A site built from exposed β-strands poses an awkward chemical problem. A binder has to satisfy backbone hydrogen-bonding groups and cover hydrophobic side chains, while finding partners for the charges it takes out of water. That is the situation on this MSP domain-containing protein from Thermoprotei, and the binder here is a 125-residue nanobody.

Target sequence: MGVPEISIERTRSGIRITNRSRDRVRIISVSLSYRYTVASTSSRSDQPYASRIGSEKSSLMRDLDPGSSIDIDFDLPEMLVSAEVVVERGKERHVVSRSFV

Starting nanobody: EVQLVESGGGVVQPGGSLRLSCAASGFTRSNLNMYWYRQAAGIERELIAAILRDGTAKYVDSVKGRFTISRDNSENTMYLQMNSLRAEDTGLYYCARRRFGVSNDWRPDVSNVSWGQGTLVTVSS

Backbone model:
């Protein structure tokens, strides 16, 4: 009845989600948060750029057997800050999160 | 971010050929999945071809054998060679780049792609 053991690891191309539980789960969605830089609107020369956090979400609806992994690619994997994965086991949904910073 | 610019569309007779190009600019990894979609008037965009990050090409049945997707990573450019064109191939052709999705999955969630502006292909007698 507790949260299924799901691990989220950064990879060279994005993240790897592993089902470390004994039950099949369904990955409902993945949200990736990432850092990006925009030109500052300030006229001060010591602040030419500003850092912001963006997020992207994908609905996956993919089954993941015990011990299996699924890899998710992202355009700028080095800029990833965190990941949030919604999983379903039976009729219960759970959120599993990982910070990479 | 990544900008995609399609070119090469035009008017052609049935049975003719066209070669579409998709130039990508911005900071991106050239080995990500890229796609061609098309949209006929009054219907939703449909996926027609993909070139996956490992170089594998995939096609829907309606274009298989007639269209060829390719990529020149040194030029950051994807191509679609379209042969034996038919009237039903008429539409606006979009290239798309997956920003986020399952590795080597050839059918992306369209909410996670970046789109170009489209290039018009008209096949008429």
């Amino acid at each position: 009845m507790g949260v299924p053991e799901i691990s989220i690891e950064r990879t060279r191309s994005g993240i790897r989600i592993t089902n470390r539980s004994r039950d099949r789960v369904r990955i409902i969605s993945v949200s990736l948060s990432y850092r990006y830089t925009v030109a500052s609107t300030s006229s001060r020369s010591d602040q030419p750029y500003a850092s912001r956090i963006g997020s992207e979400k994908s609905s996956l609806m993919r089954d993941l057997d015990p011990g299996s992994s699924i890899d998710i690619d992202f355009d700028l994997p080095e800029m990833l800050v965190s990941a949030e994965v919604v999983v379903e086991r039976g009729k219960e949904r759970h959120v599993v999160s990982r910070s990479f910073v | 971010e990544v900008q995609l610019v399609e070119s090469g569309g035009g008017v052609v007779q049935p049975g003719g050929s066209l070669r579409l190009s998709c130039a990508a600019s911005g900071f991106t990894r050239s080995n990500l999945n890229m796609y061609w979609y098309r949209q006929a008037a009054g219907i939703e965009r449909e996926l027609i071809a993909a070139i996956l990050r490992d170089g594998t090409a995939k096609y829907v049945d309606s274009v298989k054998g007639r269209f060829t997707i390719s990529r020149d990573n040194s030029e950051n450019t994807m191509y679609l060679q379209m042969n034996s064109l038919r009237a039903e191939d008429t539409g606006l052709y979009y290239c798309a780049r997956r920003r986020f999705g399952v590795s080597n999955d050839w059918r992306p969630d369209v909410s996670n792609v970046s789109w170009g502006q489209g290039t018009l292909v008209t096949v008429s007698s």

All structures and effects on binding below are computed, not measured. Numbering is sequential along each chain and follows no antibody scheme. Every substitution is in the binder, and each mutant is built on and compared with the incumbent, the best design up to that point.

## Mutant 1: p.Arg53Lys

Annotation for p.Arg53Lys: predicted to enhance affinity. In CDR2, Arg53 only grazes target Arg12, Ser13 and Asp73, whereas lysine forms a salt bridge with Asp73. Binder Asn112 also gains a hydrogen bond to the backbone of target Lys57. The charge is unchanged, so the compact ammonium group probably just fits better against the carboxylate. This mutant becomes the incumbent.

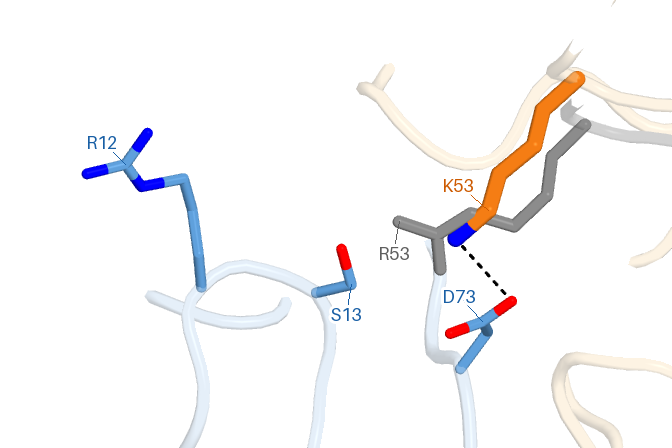
Close-up of p.Arg53Lys, with the old side chain gray, the new one orange, and target Arg12, Ser13 and Asp73 blue. Only one of the repeated predictions is pictured each time, with dashes for its possible hydrogen bonds; the description keeps to bonds found in a majority of the models.

## Mutant 2: p.Phe100Tyr

The p.Phe100Tyr form is predicted to grip the target far less tightly. Phe100, in CDR3, nestles among target Val30, Leu32, Glu56, Lys57, Ser58, Ile72 and Phe74. Tyrosine loses Val30, Glu56 and Ile72, suggesting that its hydroxyl unseats the ring from a largely nonpolar pocket. Binder Lys53 gains a hydrogen bond to target Ser13, but binder Asn112 loses its bond to target Lys57.

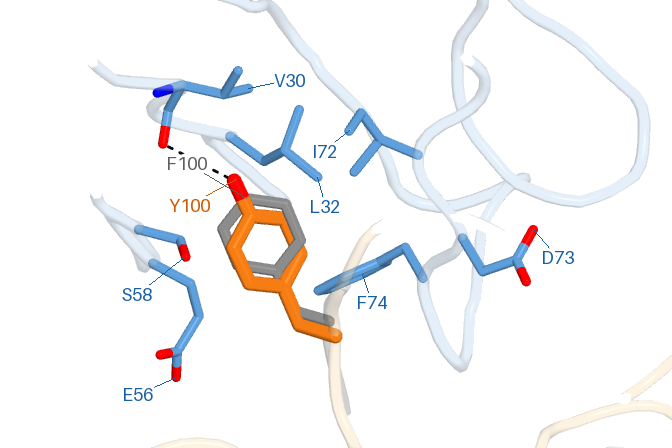
The p.Phe100Tyr substitution among target Val30, Leu32, Glu56, Ile72 and Phe74.

## Mutant 3: p.Asp105Tyr

Variant p.Asp105Tyr has sharply decreased predicted affinity relative to the incumbent. Asp105 in CDR3 makes a salt bridge with target Arg62, which a bulky, neutral phenol cannot reproduce. The mutant has no reliably modelled pose, so blaming the lost charge is an inference from the incumbent's structure.

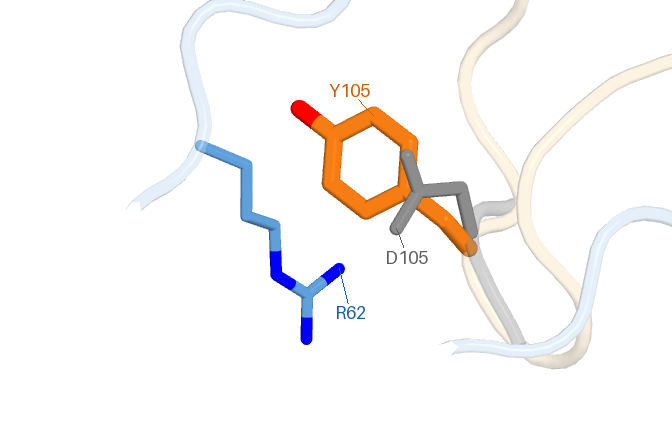
The p.Asp105Tyr substitution with target Arg62.

## Mutant 4: p.Asp105Gly

Annotation for p.Asp105Gly: strongly affinity-reducing in the prediction. Glycine removes the carboxylate that pairs with target Arg62 and may also loosen the loop. The pose is again uncertain, but since tiny and large replacements both fare badly, bulk alone is an unlikely explanation.

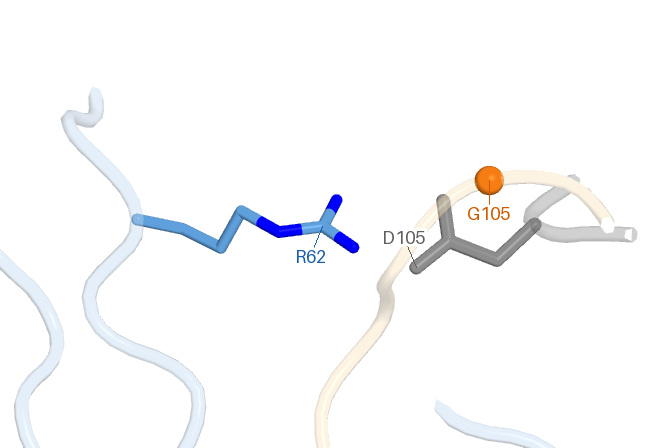
The p.Asp105Gly variant laid onto the earlier design's pose, with target Arg62.

## Mutant 5: p.Val102Ile

The p.Val102Ile form is expected to hold the target less tightly. Val102 in CDR3 rests against target Leu60 and Ile70, and isoleucine keeps those contacts while also reaching target Arg62. The contacts don't explain the drop, though the extra carbon may be hard to accommodate.

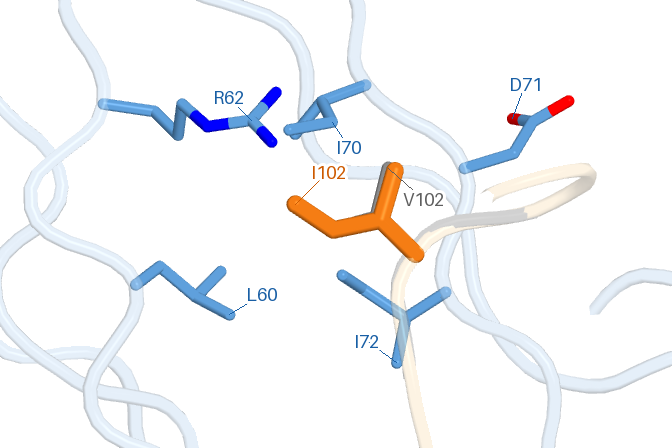
The p.Val102Ile substitution with target Leu60, Arg62 and Ile70.

## Mutant 6: p.Arg99His

With p.Arg99His, computed affinity falls far below the incumbent's. Arg99 in CDR3 forms a salt bridge with target Glu56 and a main-chain hydrogen bond with target Asp75. Histidine keeps the main-chain bond but, being shorter and mostly neutral, merely leans on Glu56, which is the likely cost. Binder Arg29 also loses contact with target Pro77, and binder Asn112 its bond to target Lys57.

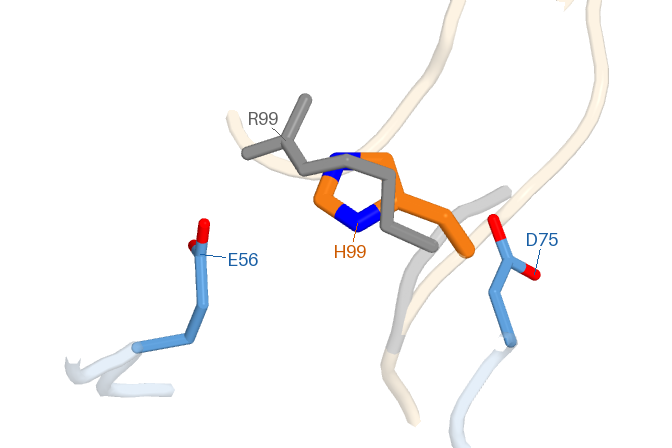
The p.Arg99His substitution with target Glu56 and Asp75.

## Mutant 7: p.Gly101Phe

Annotation for p.Gly101Phe: predicted to reduce affinity greatly. Gly101 pairs backbone to backbone with target Asp73, in the stretch of CDR3 that runs alongside the target strand. The phenylalanine mutant cannot be placed with confidence. Plausibly, this close pairing leaves no room for a ring, or needs backbone angles that suit glycine.

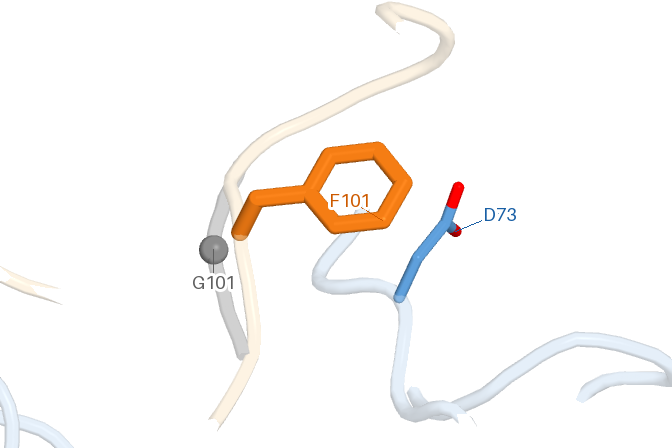
The p.Gly101Phe substitution with target Asp73.

## Mutant 8: p.Leu32Pro

The p.Leu32Pro form of the binder is predicted to grip more tightly. The binder's Leu32, in CDR1, has no consistent partner in the incumbent, and proline only brushes target Asp75, so direct contact explains little. Proline restricts the backbone and may steady the loop in a useful shape. Pro32 joins Lys53 in the incumbent.

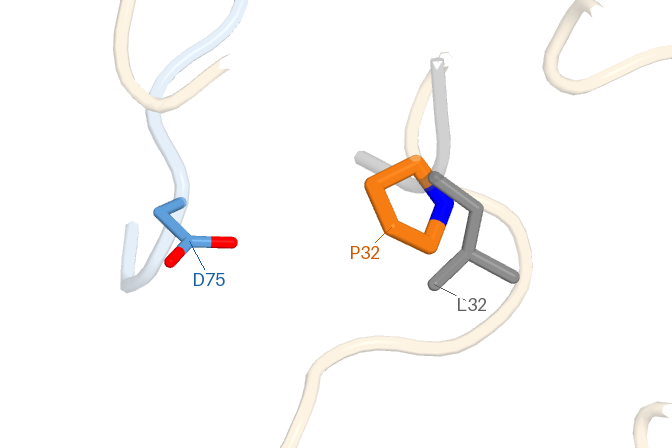
The binder's p.Leu32Pro substitution with target Asp75.

## Mutant 9: p.Asp105Asn

Variant p.Asp105Asn shows much lower modelled affinity than the incumbent. Asparagine is nearly the shape of aspartate but neutral, and the salt bridge to target Arg62 gives way to no lasting contact. That points to charge as the important property. Elsewhere, binder Arg98 settles against target Asp73, while binder Asn112 loses a hydrogen bond to target Glu56.

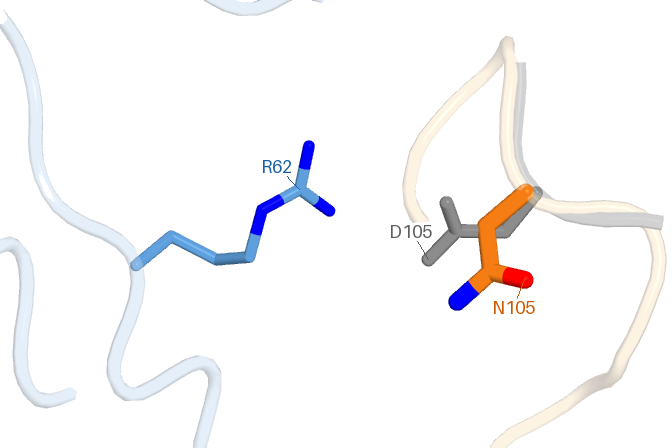
The p.Asp105Asn substitution with target Arg62.

## Mutant 10: p.Val102Leu

Annotation for p.Val102Leu: a large predicted loss of affinity. In this incumbent, valine touches target Leu60, Arg62 and Ile70. Leucine adds target Ile72, and binder Arg98 gains packing against target Asp73, so more contact is no guarantee of improvement. Leucine is longer and lacks valine's strand-favoring β-branch, which may disturb the neighboring backbone pairing.

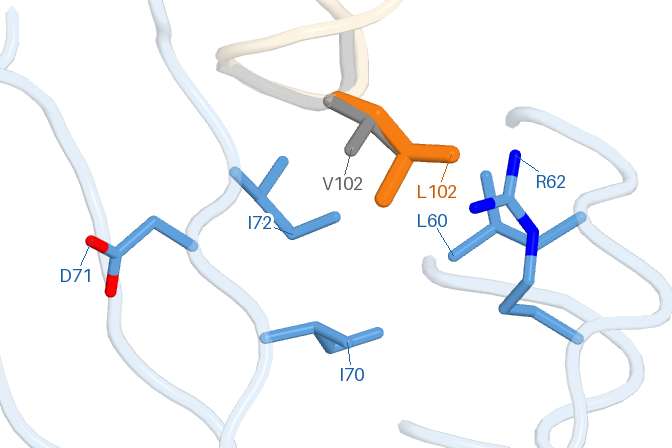
The p.Val102Leu substitution with target Leu60, Arg62, Ile70 and Ile72.

## Mutant 11: p.Ser103Lys

The p.Ser103Lys form is computed to bind much more weakly. Ser103 in CDR3 pairs its main chain with target Asp71, while its hydroxyl bonds to that residue's backbone and to target Asp73. Lysine keeps the pairing and lies against both aspartates without forming a salt bridge. Binder Lys53 and Arg98 lose their bridges to Asp73, perhaps through crowding of positive charges, and binder Asn112 loses its bond to target Glu56.

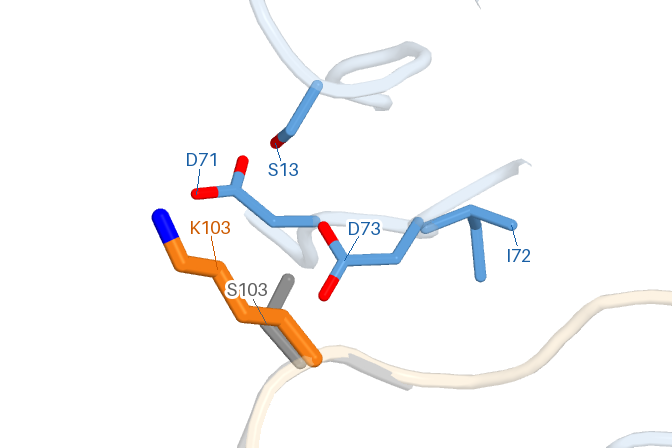
The p.Ser103Lys substitution with target Ser13, Asp71, Ile72 and Asp73.

## Mutant 12: p.Phe100Tyr

Variant p.Phe100Tyr, now on the Pro32 background, has far lower predicted affinity than the incumbent. This time tyrosine hydrogen-bonds to the backbone of target Val30, but gives up packing against target Val30, Glu56, Lys57 and Phe74. Binder Asn112 loses its bonds to target Glu56, Lys57 and Ser58, although binder Lys53 gains a bond to target Ser13. The new polar contacts apparently cannot pay for a poorly seated ring.

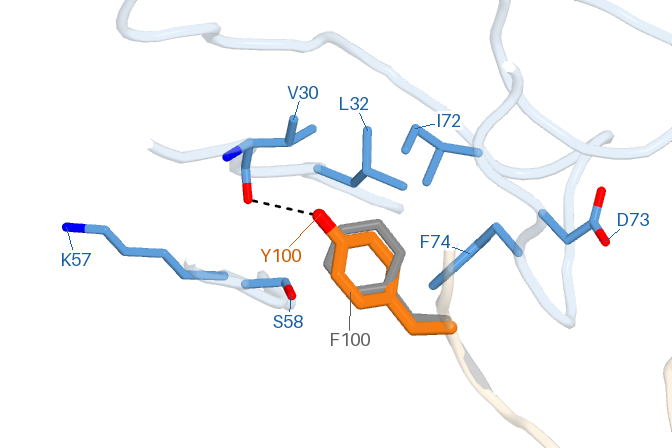
The p.Phe100Tyr substitution with target Val30, Leu32, Ser58, Ile72 and Phe74.

## Mutant 13: p.Ser103His

Annotation for p.Ser103His: expected to reduce affinity. Histidine preserves the main-chain pairing with target Asp71 and a hydrogen bond to target Asp73, and binder Asp109 gains a bond to target Ser58. As with lysine, however, serine's extra bond to the Asp71 backbone disappears, along with binder Lys53's bridge to Asp73. A small hydroxyl seems to suit this crowded spot.

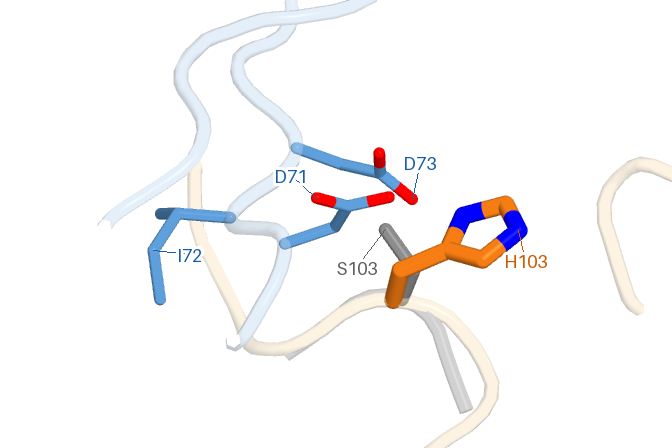
The p.Ser103His substitution with target Asp71, Ile72 and Asp73.

## Mutant 14: p.Arg98Gln

The p.Arg98Gln form is predicted to hold the target more tightly. This CDR3 position gives up its salt bridge with target Asp73, and glutamine only skims target Asp73 and Asp75. In exchange, binder Arg29 gains a bridge to Asp75, binder Lys53 a hydrogen bond to target Ser13, and binder Asp109 a bond to the backbone of target Ser59. With Lys53 already serving Asp73, removing a competing cation may let the others settle. Gln98 is carried forward.

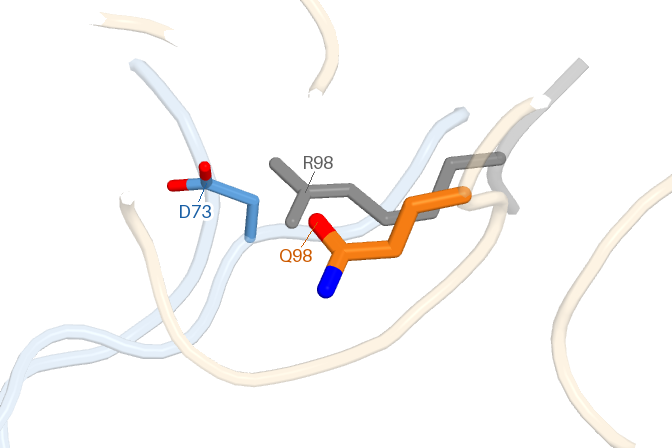
The p.Arg98Gln substitution with target Asp73.

## Mutant 15: p.Val102Tyr

With p.Val102Tyr, modelled affinity decreases relative to the incumbent. Tyrosine retains valine's contacts with target Leu60, Arg62 and Ile70, reaches target Ile72, and hydrogen-bonds to the Leu60 backbone. Nothing there accounts for the loss. Each larger residue tried here does worse, though not in order of size, so exact shape probably matters.

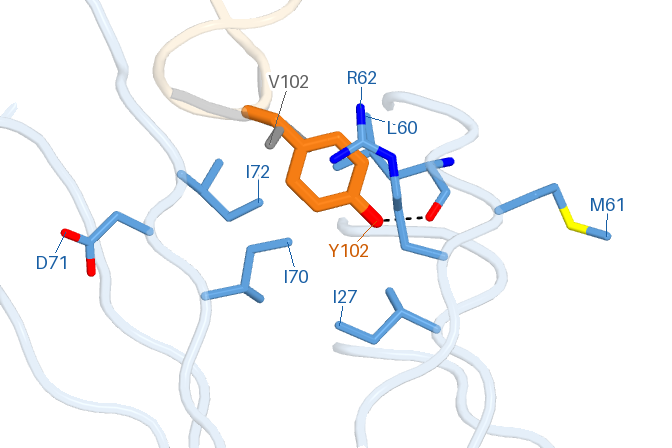
The p.Val102Tyr substitution with target Leu60, Arg62, Ile70 and Ile72.

## Mutant 16: p.Arg29Asn

Annotation for p.Arg29Asn: affinity-reducing, as computed. Arg29 in CDR1 lies across target Asp73 and Asp75 and forms a salt bridge with the latter. Short, neutral asparagine hardly reaches Asp75, suggesting that length and charge both help here. Binder Asp109 also loses its bond to target Ser59, and binder Asn112 its bond to target Glu56 and its packing against target Ser58.

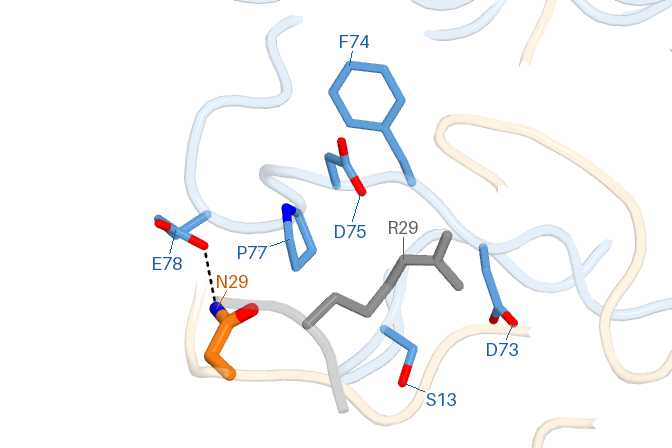
The p.Arg29Asn substitution with target Asp73, Asp75, Pro77 and Glu78.

## Mutant 17: p.Asp105Glu

The p.Asp105Glu form is predicted to grip about as tightly as the incumbent. Glutamate maintains the salt bridge to target Arg62 despite its extra methylene. Set beside tyrosine, glycine and asparagine, this suggests that the position needs a negative charge and tolerates some change in reach. The incumbent keeps Asp105.

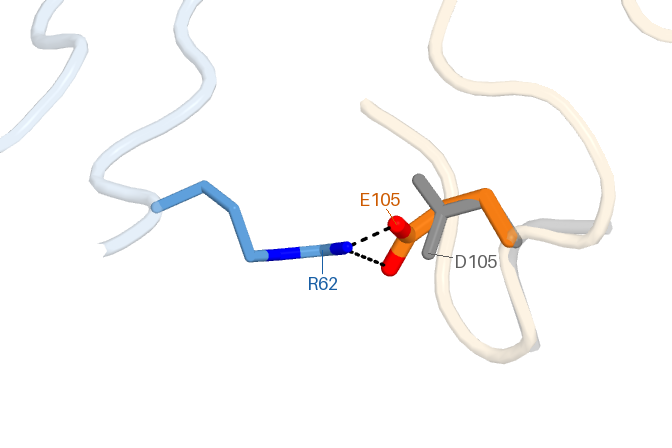
The p.Asp105Glu substitution with target Arg62.

## Mutant 18: p.Phe27Tyr

Variant p.Phe27Tyr roughly matches the incumbent in predicted affinity. Phe27 in CDR1 makes only glancing contact with target Asp75, and tyrosine finds no regular partner. At the rim of the interface, an added hydroxyl presumably has little to gain or disrupt. Phe27 stays.

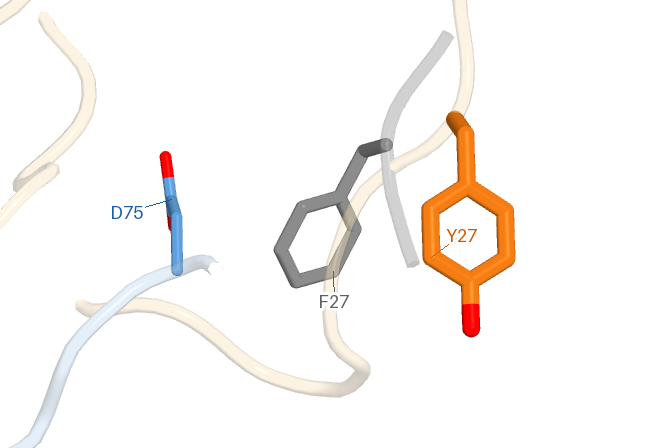
The p.Phe27Tyr substitution with target Asp75.

## What the target asks of a binder

The best design overall is mutant 14, carrying p.Leu32Pro + p.Arg53Lys + p.Arg98Gln. Its interface is confidently modelled, and its predicted binding is far better than the starting nanobody's.

Final sequence: EVQLVESGGGVVQPGGSLRLSCAASGFTRSNPNMYWYRQAAGIERELIAAILKDGTAKYVDSVKGRFTISRDNSENTMYLQMNSLRAEDTGLYYCARQRFGVSNDWRPDVSNVSWGQGTLVTVSS

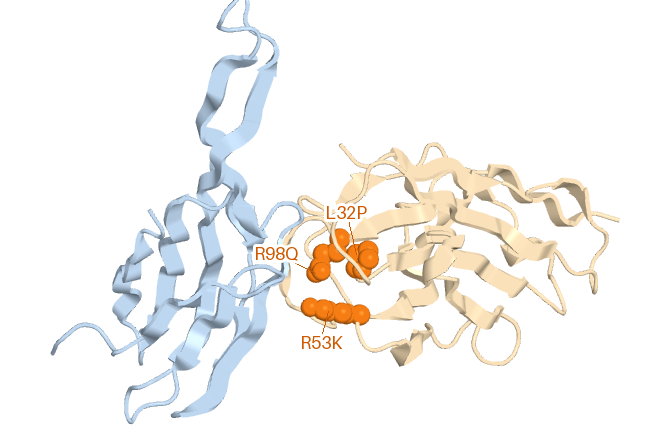
The whole final complex, with the target pale blue, the binder pale orange, and the side chains changed by p.Leu32Pro + p.Arg53Lys + p.Arg98Gln as orange spheres.

The predictions favor a CDR3 that runs along the target strand, with binder residues 99, 101 and 103 pairing their backbones with target Asp75, Asp73 and Asp71. On that frame, the binder does best with an unsubstituted Phe100 ring in the pocket around target Val30, Leu32, Ile72 and Phe74, followed by glycine at 101, compact valine at 102 and serine's small hydroxyl at 103. Binder Asn112 adds hydrogen bonds along target Glu56 to Ser58.

Around this core, they favor well-placed charges. Binder Arg99 pairs with target Glu56, binder Lys53 with target Asp73, binder Arg29 and Arg97 with target Asp75, and either acidic residue at binder position 105 with target Arg62. Neutral Gln98 and rigid Pro32 in the binder appear to help indirectly.

What to avoid, on these predictions, is enlarging binder residues 100 to 103, neutralizing positions 29, 99 or 105, or crowding more cations around target Asp73. An added contact is worth having only if the rest of the interface still fits.